The target is a bacterial LexA repressor DNA-binding domain-containing protein.

Target sequence: MDPLTEKQAACLQAIKTFHRIHGYAPSQSDLMRALGRNHKRSIQQTLAILKRKGAVDWAPGVARSIRAID

Starting nanobody, numbered sequentially along its chain: DVQLVESGGGLVQPGGSLRLSCAASGDSISTYVMGWYRQAPGKQRELVATIYSGGGTFYADSVKGRFTISRDNAKNTVYLQMNSLRPEDTAVYYCNAHKILYDSSYEDYWGQGTLVTVSS

Backbone model:
Amino acid sequence: MDPLTEKQAACLQAIKTFHRIHGYAPSQSDLMRALGRNHKRSIQQTLAILKRKGAVDWAPGVARSIRAID
Amino acid sequence: DVQLVESGGGLVQPGGSLRLSCAASGDSISTYVMGWYRQAPGKQRELVATIYSGGGTFYADSVKGRFTISRDNAKNTVYLQMNSLRPEDTAVYYCNAHKILYDSSYEDYWGQGTLVTVSS
């Protein structure tokens, strides 16, 4: 897997942490709140990069389907 | 390692308020997800509130609107303001520092707990 930037790594950590603490997948709004981001586009861009790098996946159009890839 | 010490617990009447503090030492909490958990006698420990490193907060439904978690990274301290306390809030309250590392290992540190008793 290509190296992650600090921003990308923080997002991946937030996805994993949310799952562990709460027991379900975070929504994009949950990630915005957890990371202190004001715009969904920032999260969406980061998620797209993480998917391209093989770090996460999701089912298009399905809420709360984001998961970290081991 | 992070050492966590809770304080501020005590006896309070229903409807009262308390503010819990969690002082951290050994490392900065700025990159940790901080949380408050509670355990009542005979029950499992439950999540009360979390505050993420980016400032986002999440609460158990049973405490929403009554409790507020906050952090002060400069003081390396986390707080739980508890208002409108009820007898069912009686428990030992624990502070937690949690971080998942990129290799999927994790750090998890707990304080010793502080007792909150809500009784008339």
């Amino acid at each position: 897997m290509d190296p992650l930037t600090e921003k990308q790594a923080a997002c991946l950590q937030a996805i994993k942490t949310f799952h562990r603490i709460h027991g379900y997948a975070p929504s994009q709004s949950d990630l915005m709140r957890a990371l202190g981001r004001n715009h969904k586009r920032s999260i969406q861009q980061t998620l797209a990069i993480l998917k391209r790098k093989g770090a996460v996946d999701w089912a298009p159009g399905v809420a709360r389907s984001i998961r970290a890839i081991d | 390692d992070v050492q966590l010490v809770e304080s501020g617990g005590g006896l309070v009447q229903p409807g009262g308020s308390l503010r819990l503090s969690c002082a951290a030492s050994g490392d900065s909490i700025s990159t940790y997800v901080m949380g408050w958990y509670r355990q009542a006698p005979g029950k499992q420990r439950e999540l009360v509130a979390t505050i993420y490193s980016g400032g986002g907060t999440f609460y158990a439904d049973s405490v929403k609107g009554r409790f507020t978690i906050s952090r002060d990274n400069a003081k390396n301290t986390v707080y739980l303001q508890m208002n409108s306390l009820r007898p069912e809030d009686t428990a030992v309250y624990y502070c937690n520092a949690h971080k998942i590392l990129y290799d999927s290992s994790y750090e998890d540190y707990w304080g010793q707990g502080t007792l909150v008793t809500v009784s008339s």

All structures and binding outcomes here are computed predictions, not measurements.

What does Tyr52Glu, in the binder's CDR2 loop, do to the starting design?

Prediction: It is expected to reduce affinity sharply. Tyr52 rests against the target's Thr17 and Ala34 and hydrogen-bonds to its His22. The mutant cannot be placed reliably, but a charged carboxylate is probably a poor substitute for that ring.

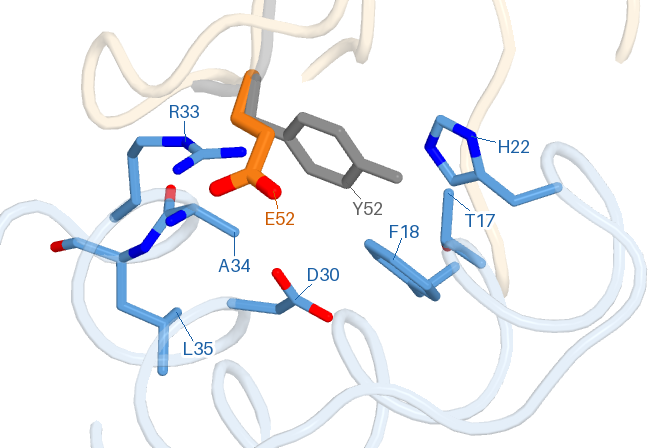
Tyr52Glu overlaid on the baseline pose, with the old side chain gray, the new one orange, and target residues including Thr17, His22 and Ala34 blue. Only one of the repeated predictions is pictured each time, with dashes for its possible hydrogen bonds; the text goes by what most predictions agree on, which may be fewer bonds.

What about Tyr52Phe, which removes only the hydroxyl?

Prediction: Reduced affinity is expected. The ring still meets the target's Thr17 and Ala34 and adds Phe18, but cannot hydrogen-bond to His22, which may explain the cost.

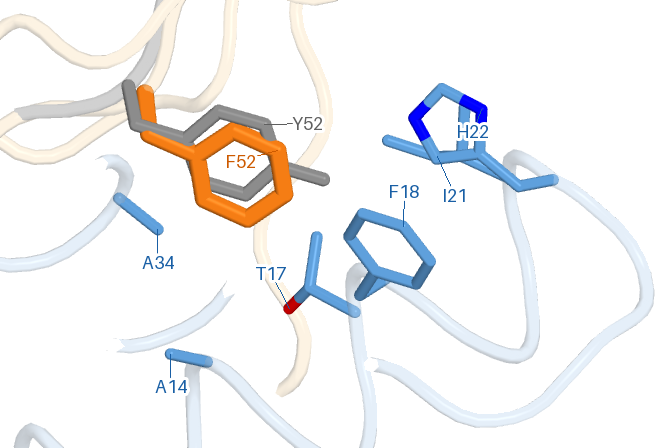
Tyr52Phe beside target Thr17, Phe18, His22 and Ala34.

How does Tyr106Glu, in CDR3, fare?

Prediction: This mutation is expected to enhance affinity. Tyrosine lay against the target's Arg20 and hydrogen-bonded to it. Glutamate forms a salt bridge instead, suggesting that Arg20 prefers an oppositely charged partner. This mutant becomes the baseline for comparison and further mutation.

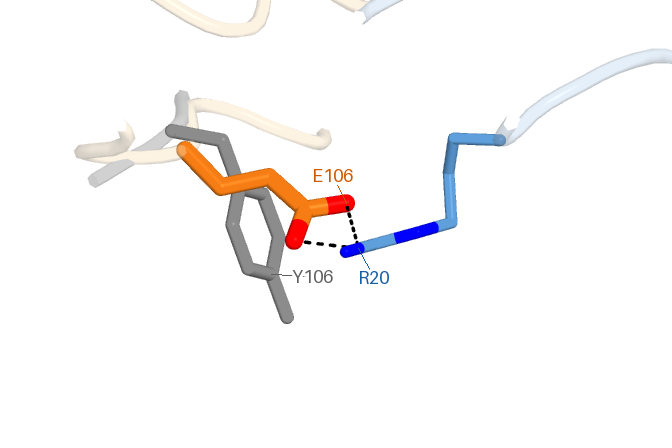
Tyr106Glu beside target Arg20.

What follows from Asp103Ala, also in CDR3?

Prediction: Expected affinity falls steeply. Either residue only grazes the target's Lys16, so direct contacts do not explain it. The cause may be indirect, as binder Gly54 and Ile100 lose backbone hydrogen bonds to target Ala34 and Thr17, respectively.

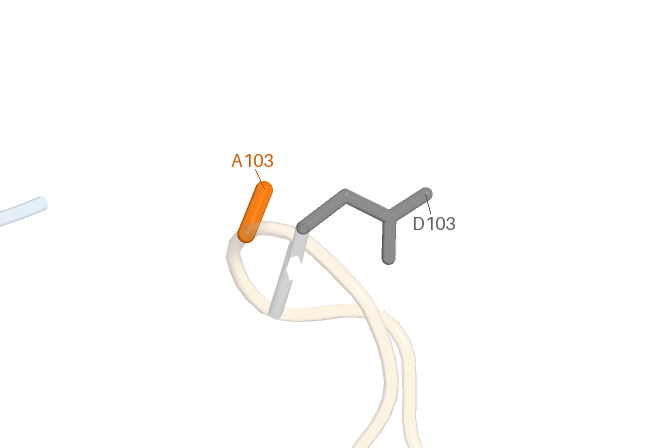
Asp103Ala, with the earlier binder overlaid on the mutant's pose.

How does Tyr52Phe behave with Glu106 in place?

Prediction: It is expected to reduce affinity greatly. The ring finds target Ala14, Thr17 and Ala34, but again gives up the hydrogen bond to His22. Binder Tyr102 also loses its backbone bond to target Gln13, which may add to the penalty.

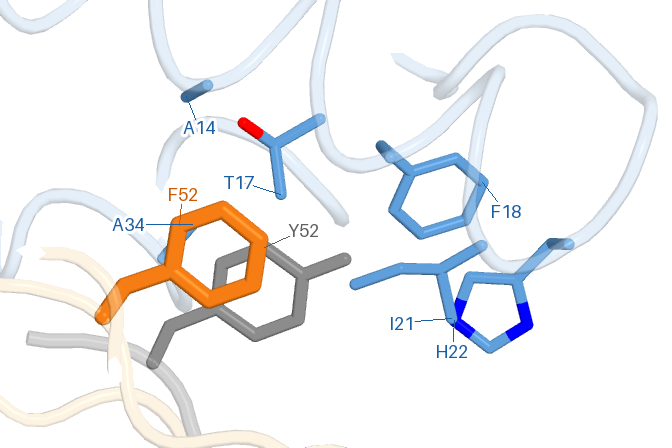
Tyr52Phe among target Ala14, Thr17, His22 and Ala34.

What if Tyr52Phe is paired with Tyr102Arg in CDR3?

Prediction: A large reduction in affinity is expected. In the baseline, Tyr102 touches target Leu12 and makes backbone hydrogen bonds to Gln13 and Lys16. The mutant has no dependable structure, and since Tyr52Phe alone is already costly, it says little about arginine.

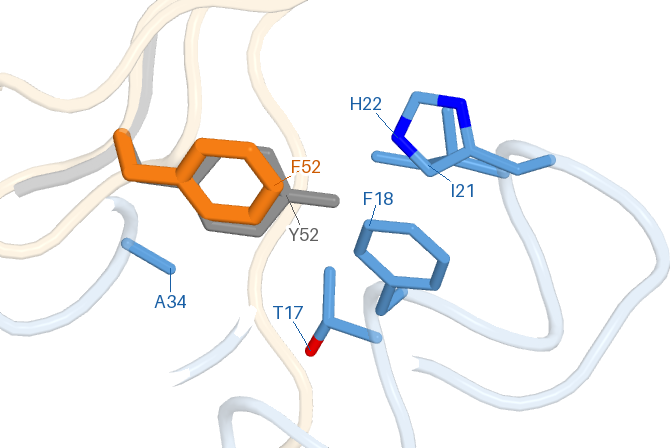
Tyr52Phe overlaid on the baseline pose near target Phe18, His22 and Ala34.

What comes of combining Tyr52Ala, Phe58Leu and Tyr102Gln?

Prediction: Together they are expected to reduce affinity severely. Phe58, in CDR2, normally lies against target Phe18, His22, Asp30 and Arg33, beside the patch that Tyr52 covers. Removing both rings plausibly strips away much of this packing, though the mutant's placement is uncertain and no mutation can be singled out.

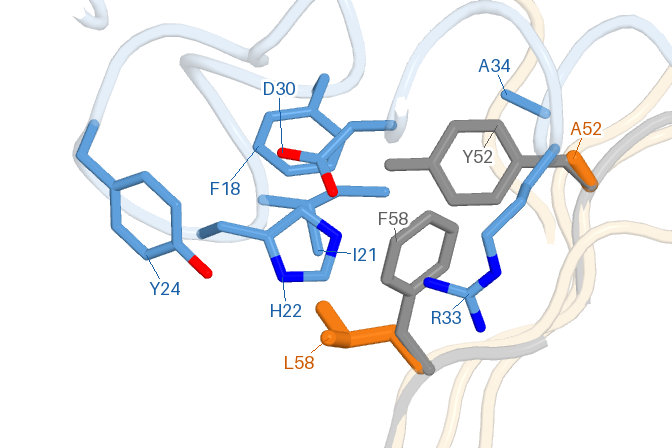
Phe58Leu and Tyr52Ala overlaid on the baseline pose near target Phe18, His22, Arg33 and Ala34.

And Tyr52Gly on its own?

Prediction: Affinity is expected to drop sharply, and no reliable binding arrangement emerges. Glycine has no side chain to cover target Phe18 and Ala34 or reach His22, and it may also loosen the loop.

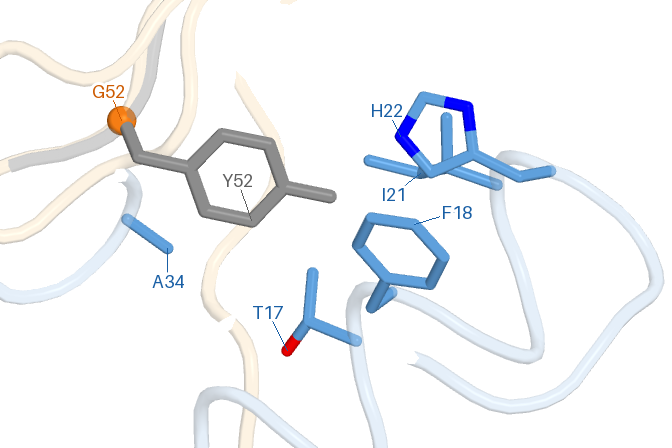
Tyr52Gly overlaid on the baseline pose near target Phe18, His22 and Ala34.

What do Gly54Ala in CDR2 and His98Leu in CDR3 do together?

Prediction: The pair is expected to enhance affinity. Position 54 trades a backbone hydrogen bond with target Ala34 for contact with Leu35. Leu98 meets target Arg20 and Ile21 as histidine did, but with a wholly nonpolar side chain. Better hydrophobic packing at either site could be responsible, and both mutations join the baseline.

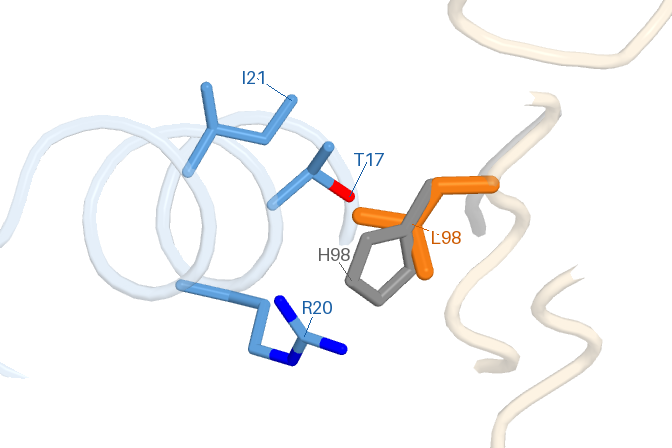
His98Leu beside target Thr17, Arg20 and Ile21.

On this baseline, what is the effect of Tyr52Phe with Asp103Ala?

Prediction: Expected affinity is about unchanged, although each mutation was costly earlier. Tyr52 no longer hydrogen-bonds to target His22 in this baseline, so its hydroxyl may matter less, and phenylalanine still covers Thr17 and Ala34 while adding Phe18. Ala103 only brushes target Lys16. The pair is not kept.

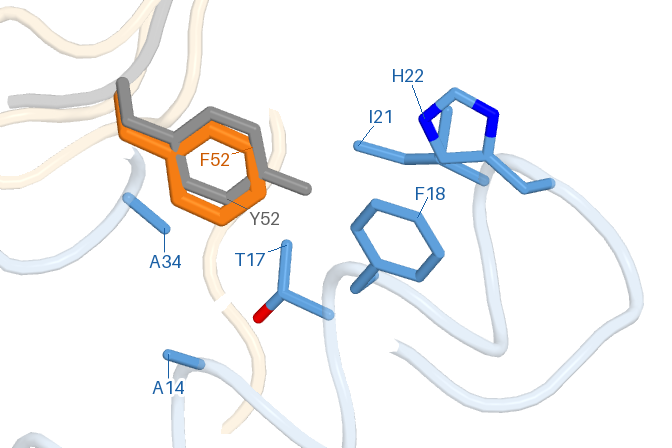
Tyr52Phe among target Thr17, Phe18, His22 and Ala34.

How does Lys99Arg, in CDR3, compare with the baseline?

Prediction: It is expected to leave affinity much the same. Both side chains are positive and make only glancing contact with target Gln13. The baseline stays as it is.

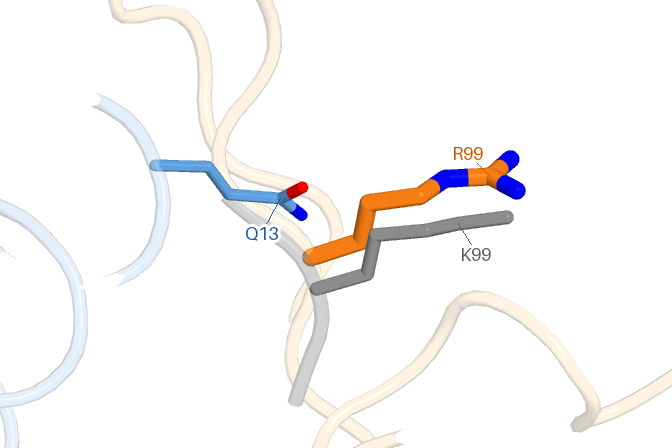
Lys99Arg beside target Gln13.

What happens with Ala54Tyr plus the CDR3 mutations Ile100Leu and Leu101Arg?

Prediction: This set is expected to reduce affinity. Tyr54 keeps contact with target Leu35 and adds Ala10, Leu100 retains isoleucine's partners, and position 101 remains marginal. Binder Ser104 loses its hydrogen bond to target Lys16, but the contacts do not identify a culprit.

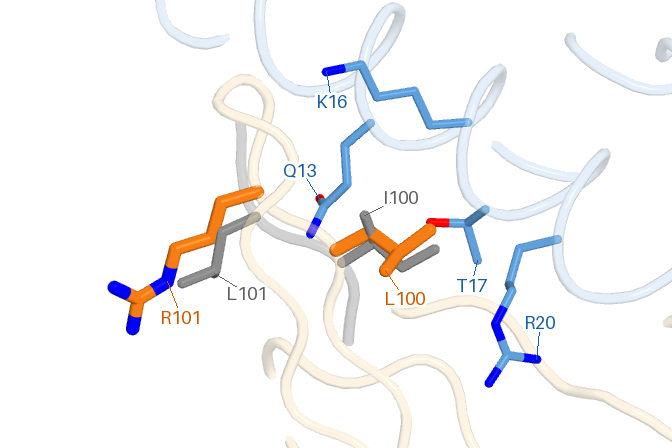
Ile100Leu and Leu101Arg near target Gln13, Lys16, Thr17 and Arg20.

What if Ser53Pro, in CDR2, accompanies Lys99Arg and Asp103Ala?

Prediction: Enhanced affinity is expected. None of these residues engages the target closely, so the effect may come through loop shape, which proline can restrict. Elsewhere, binder Ser104 gains a hydrogen bond to target Asp70, and binder Leu98 reaches target Thr17. The credit cannot be divided, and all three mutations enter the baseline.

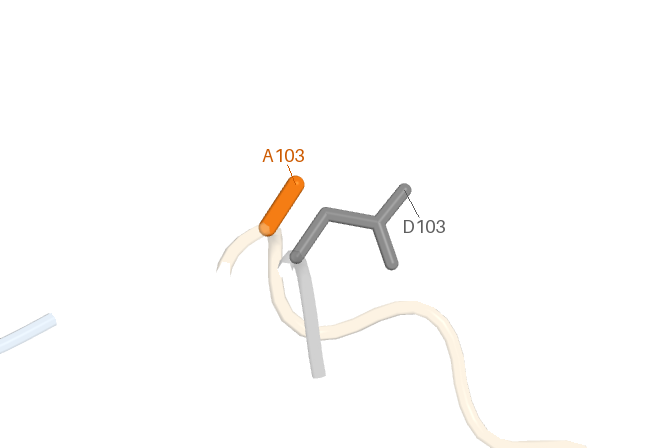
The Asp103Ala site on the binder.

What does Tyr102Arg do by itself?

Prediction: It is expected to enhance affinity. Tyrosine here touches only the target's Met1, whereas arginine lies along Met1, Leu4 and Leu12 and hydrogen-bonds to the backbone of Asp2. Its long hydrocarbon stem and polar tip appear to suit this mixed surface. Binder Ala103 and Ser104 also gain backbone hydrogen bonds to target Asp70. Arg102 is carried forward.

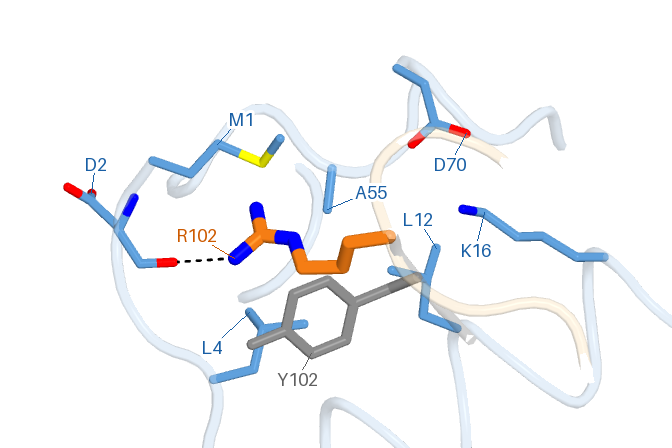
Tyr102Arg among target Met1, Asp2, Leu4, Leu12 and Asp70.

How does a mutant with Tyr52Lys, Phe58Ile and Leu98Gln fare?

Prediction: Its expected affinity is far lower, and it cannot be positioned with confidence. In the baseline, Tyr52 covers target Ala14 and Ala34, Phe58 the patch around target Phe18, and Leu98 the helix around target Ile21. Losing the rings while adding charge and polarity probably disrupts this packing, though the individual effects are unresolved.

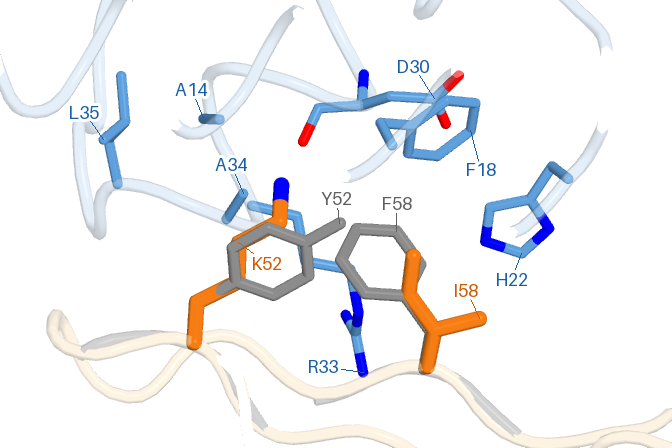
Phe58Ile and Tyr52Lys overlaid on the baseline pose near target Ala14, Phe18, Arg33 and Ala34.

What about Ala54Ile with Arg99Ile?

Prediction: These are expected to reduce affinity greatly. Position 54 still touches target Leu35, and position 99 still skims target Gln13. However, binder Thr31 loses its backbone hydrogen bond to Gln13, and Arg102 lets go of target Met1 and Asp2. One or both branched side chains may be displacing the loops.

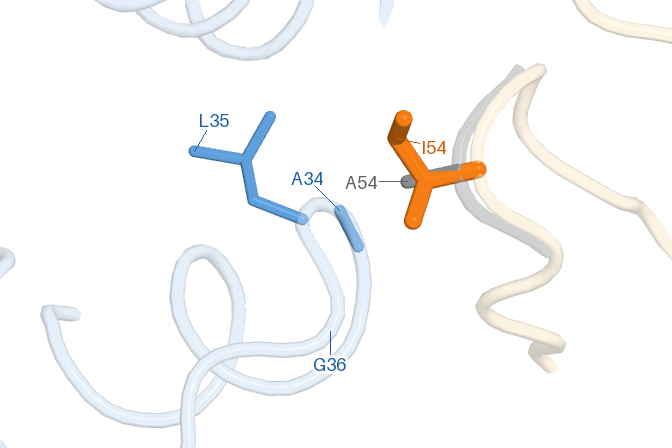
Ala54Ile beside target Ala34, Leu35 and Gly36.

What results from Ala54Gly, Arg102Pro and Glu106Tyr?

Prediction: A steep loss of affinity is expected. Glycine gives up contact with target Leu35, proline loses arginine's hold on the target's N-terminal region, and tyrosine replaces the salt bridge to target Arg20 with a hydrogen bond. Each could contribute.

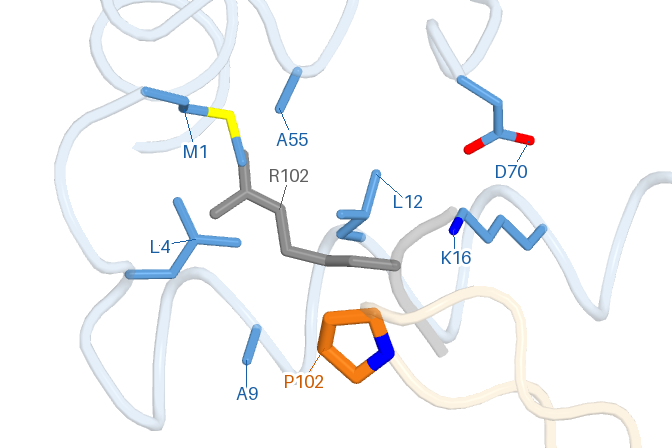
Arg102Pro near target Met1, Leu4, Leu12 and Lys16.

What is the effect of Leu101Phe?

Prediction: It is expected to reduce affinity sharply. Leu101 makes a backbone hydrogen bond to target Lys16, while phenylalanine instead presses against Ala10 and Gln13. The binder shifts, and its Thr31, Val33 and Thr50 lose contacts with target Gln13, Thr17 and Ile21, respectively. New contacts, including some with target His22, apparently do not compensate, so Leu101 stays.

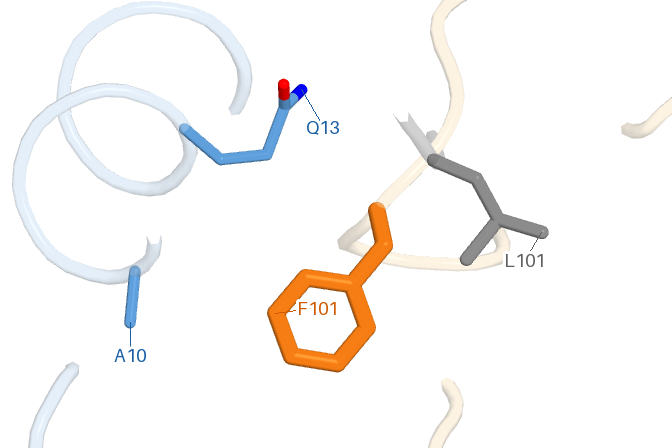
Leu101Phe near target Ala10 and Gln13, with the earlier binder overlaid on the mutant's pose.

The best design overall carries Ser53Pro, Gly54Ala, His98Leu, Lys99Arg, Tyr102Arg, Asp103Ala and Tyr106Glu. Its interface is modelled with confidence, and its predicted affinity is far above that of the start.

Final sequence: DVQLVESGGGLVQPGGSLRLSCAASGDSISTYVMGWYRQAPGKQRELVATIYPAGGTFYADSVKGRFTISRDNAKNTVYLQMNSLRPEDTAVYYCNALRILRASSEEDYWGQGTLVTVSS

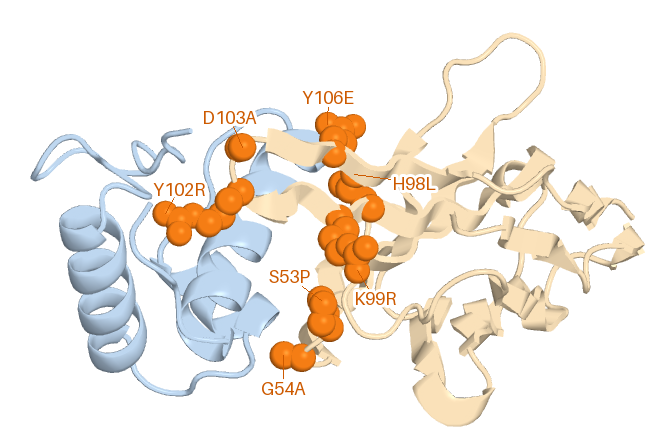
The final complex, with the target pale blue, the binder pale orange and side chains that differ from the start as orange spheres.

The predictions favor a binder that covers the target's helices with aromatic and nonpolar side chains. In CDR2, that means Tyr52 against target Ala14 and Ala34, Phe58 against target Phe18, Asp30, Arg33 and Ala34, and a small Ala54 beside target Leu35. In CDR3, aliphatic Leu98 and Ile100 together cover target Lys16, Thr17, Arg20 and Ile21.

Around this packing, they favor an acidic residue at binder position 106, which joins Asp108 in pairing with target Arg20, and arginine at 102 to reach the target's N-terminus. Backbone hydrogen bonds to target Gln13, Lys16, Arg33 and Asp70 suggest that loop shape matters too.

They disfavor nonaromatic residues at binder position 52 and phenylalanine at 101. Bulky residues at 54 and replacements for Phe58 also fare poorly, though these appear only alongside other mutations. Tyrosine is the safer ring at 52, and both Tyr52Phe and Asp103Ala show why a mutation must be judged in the design that will carry it.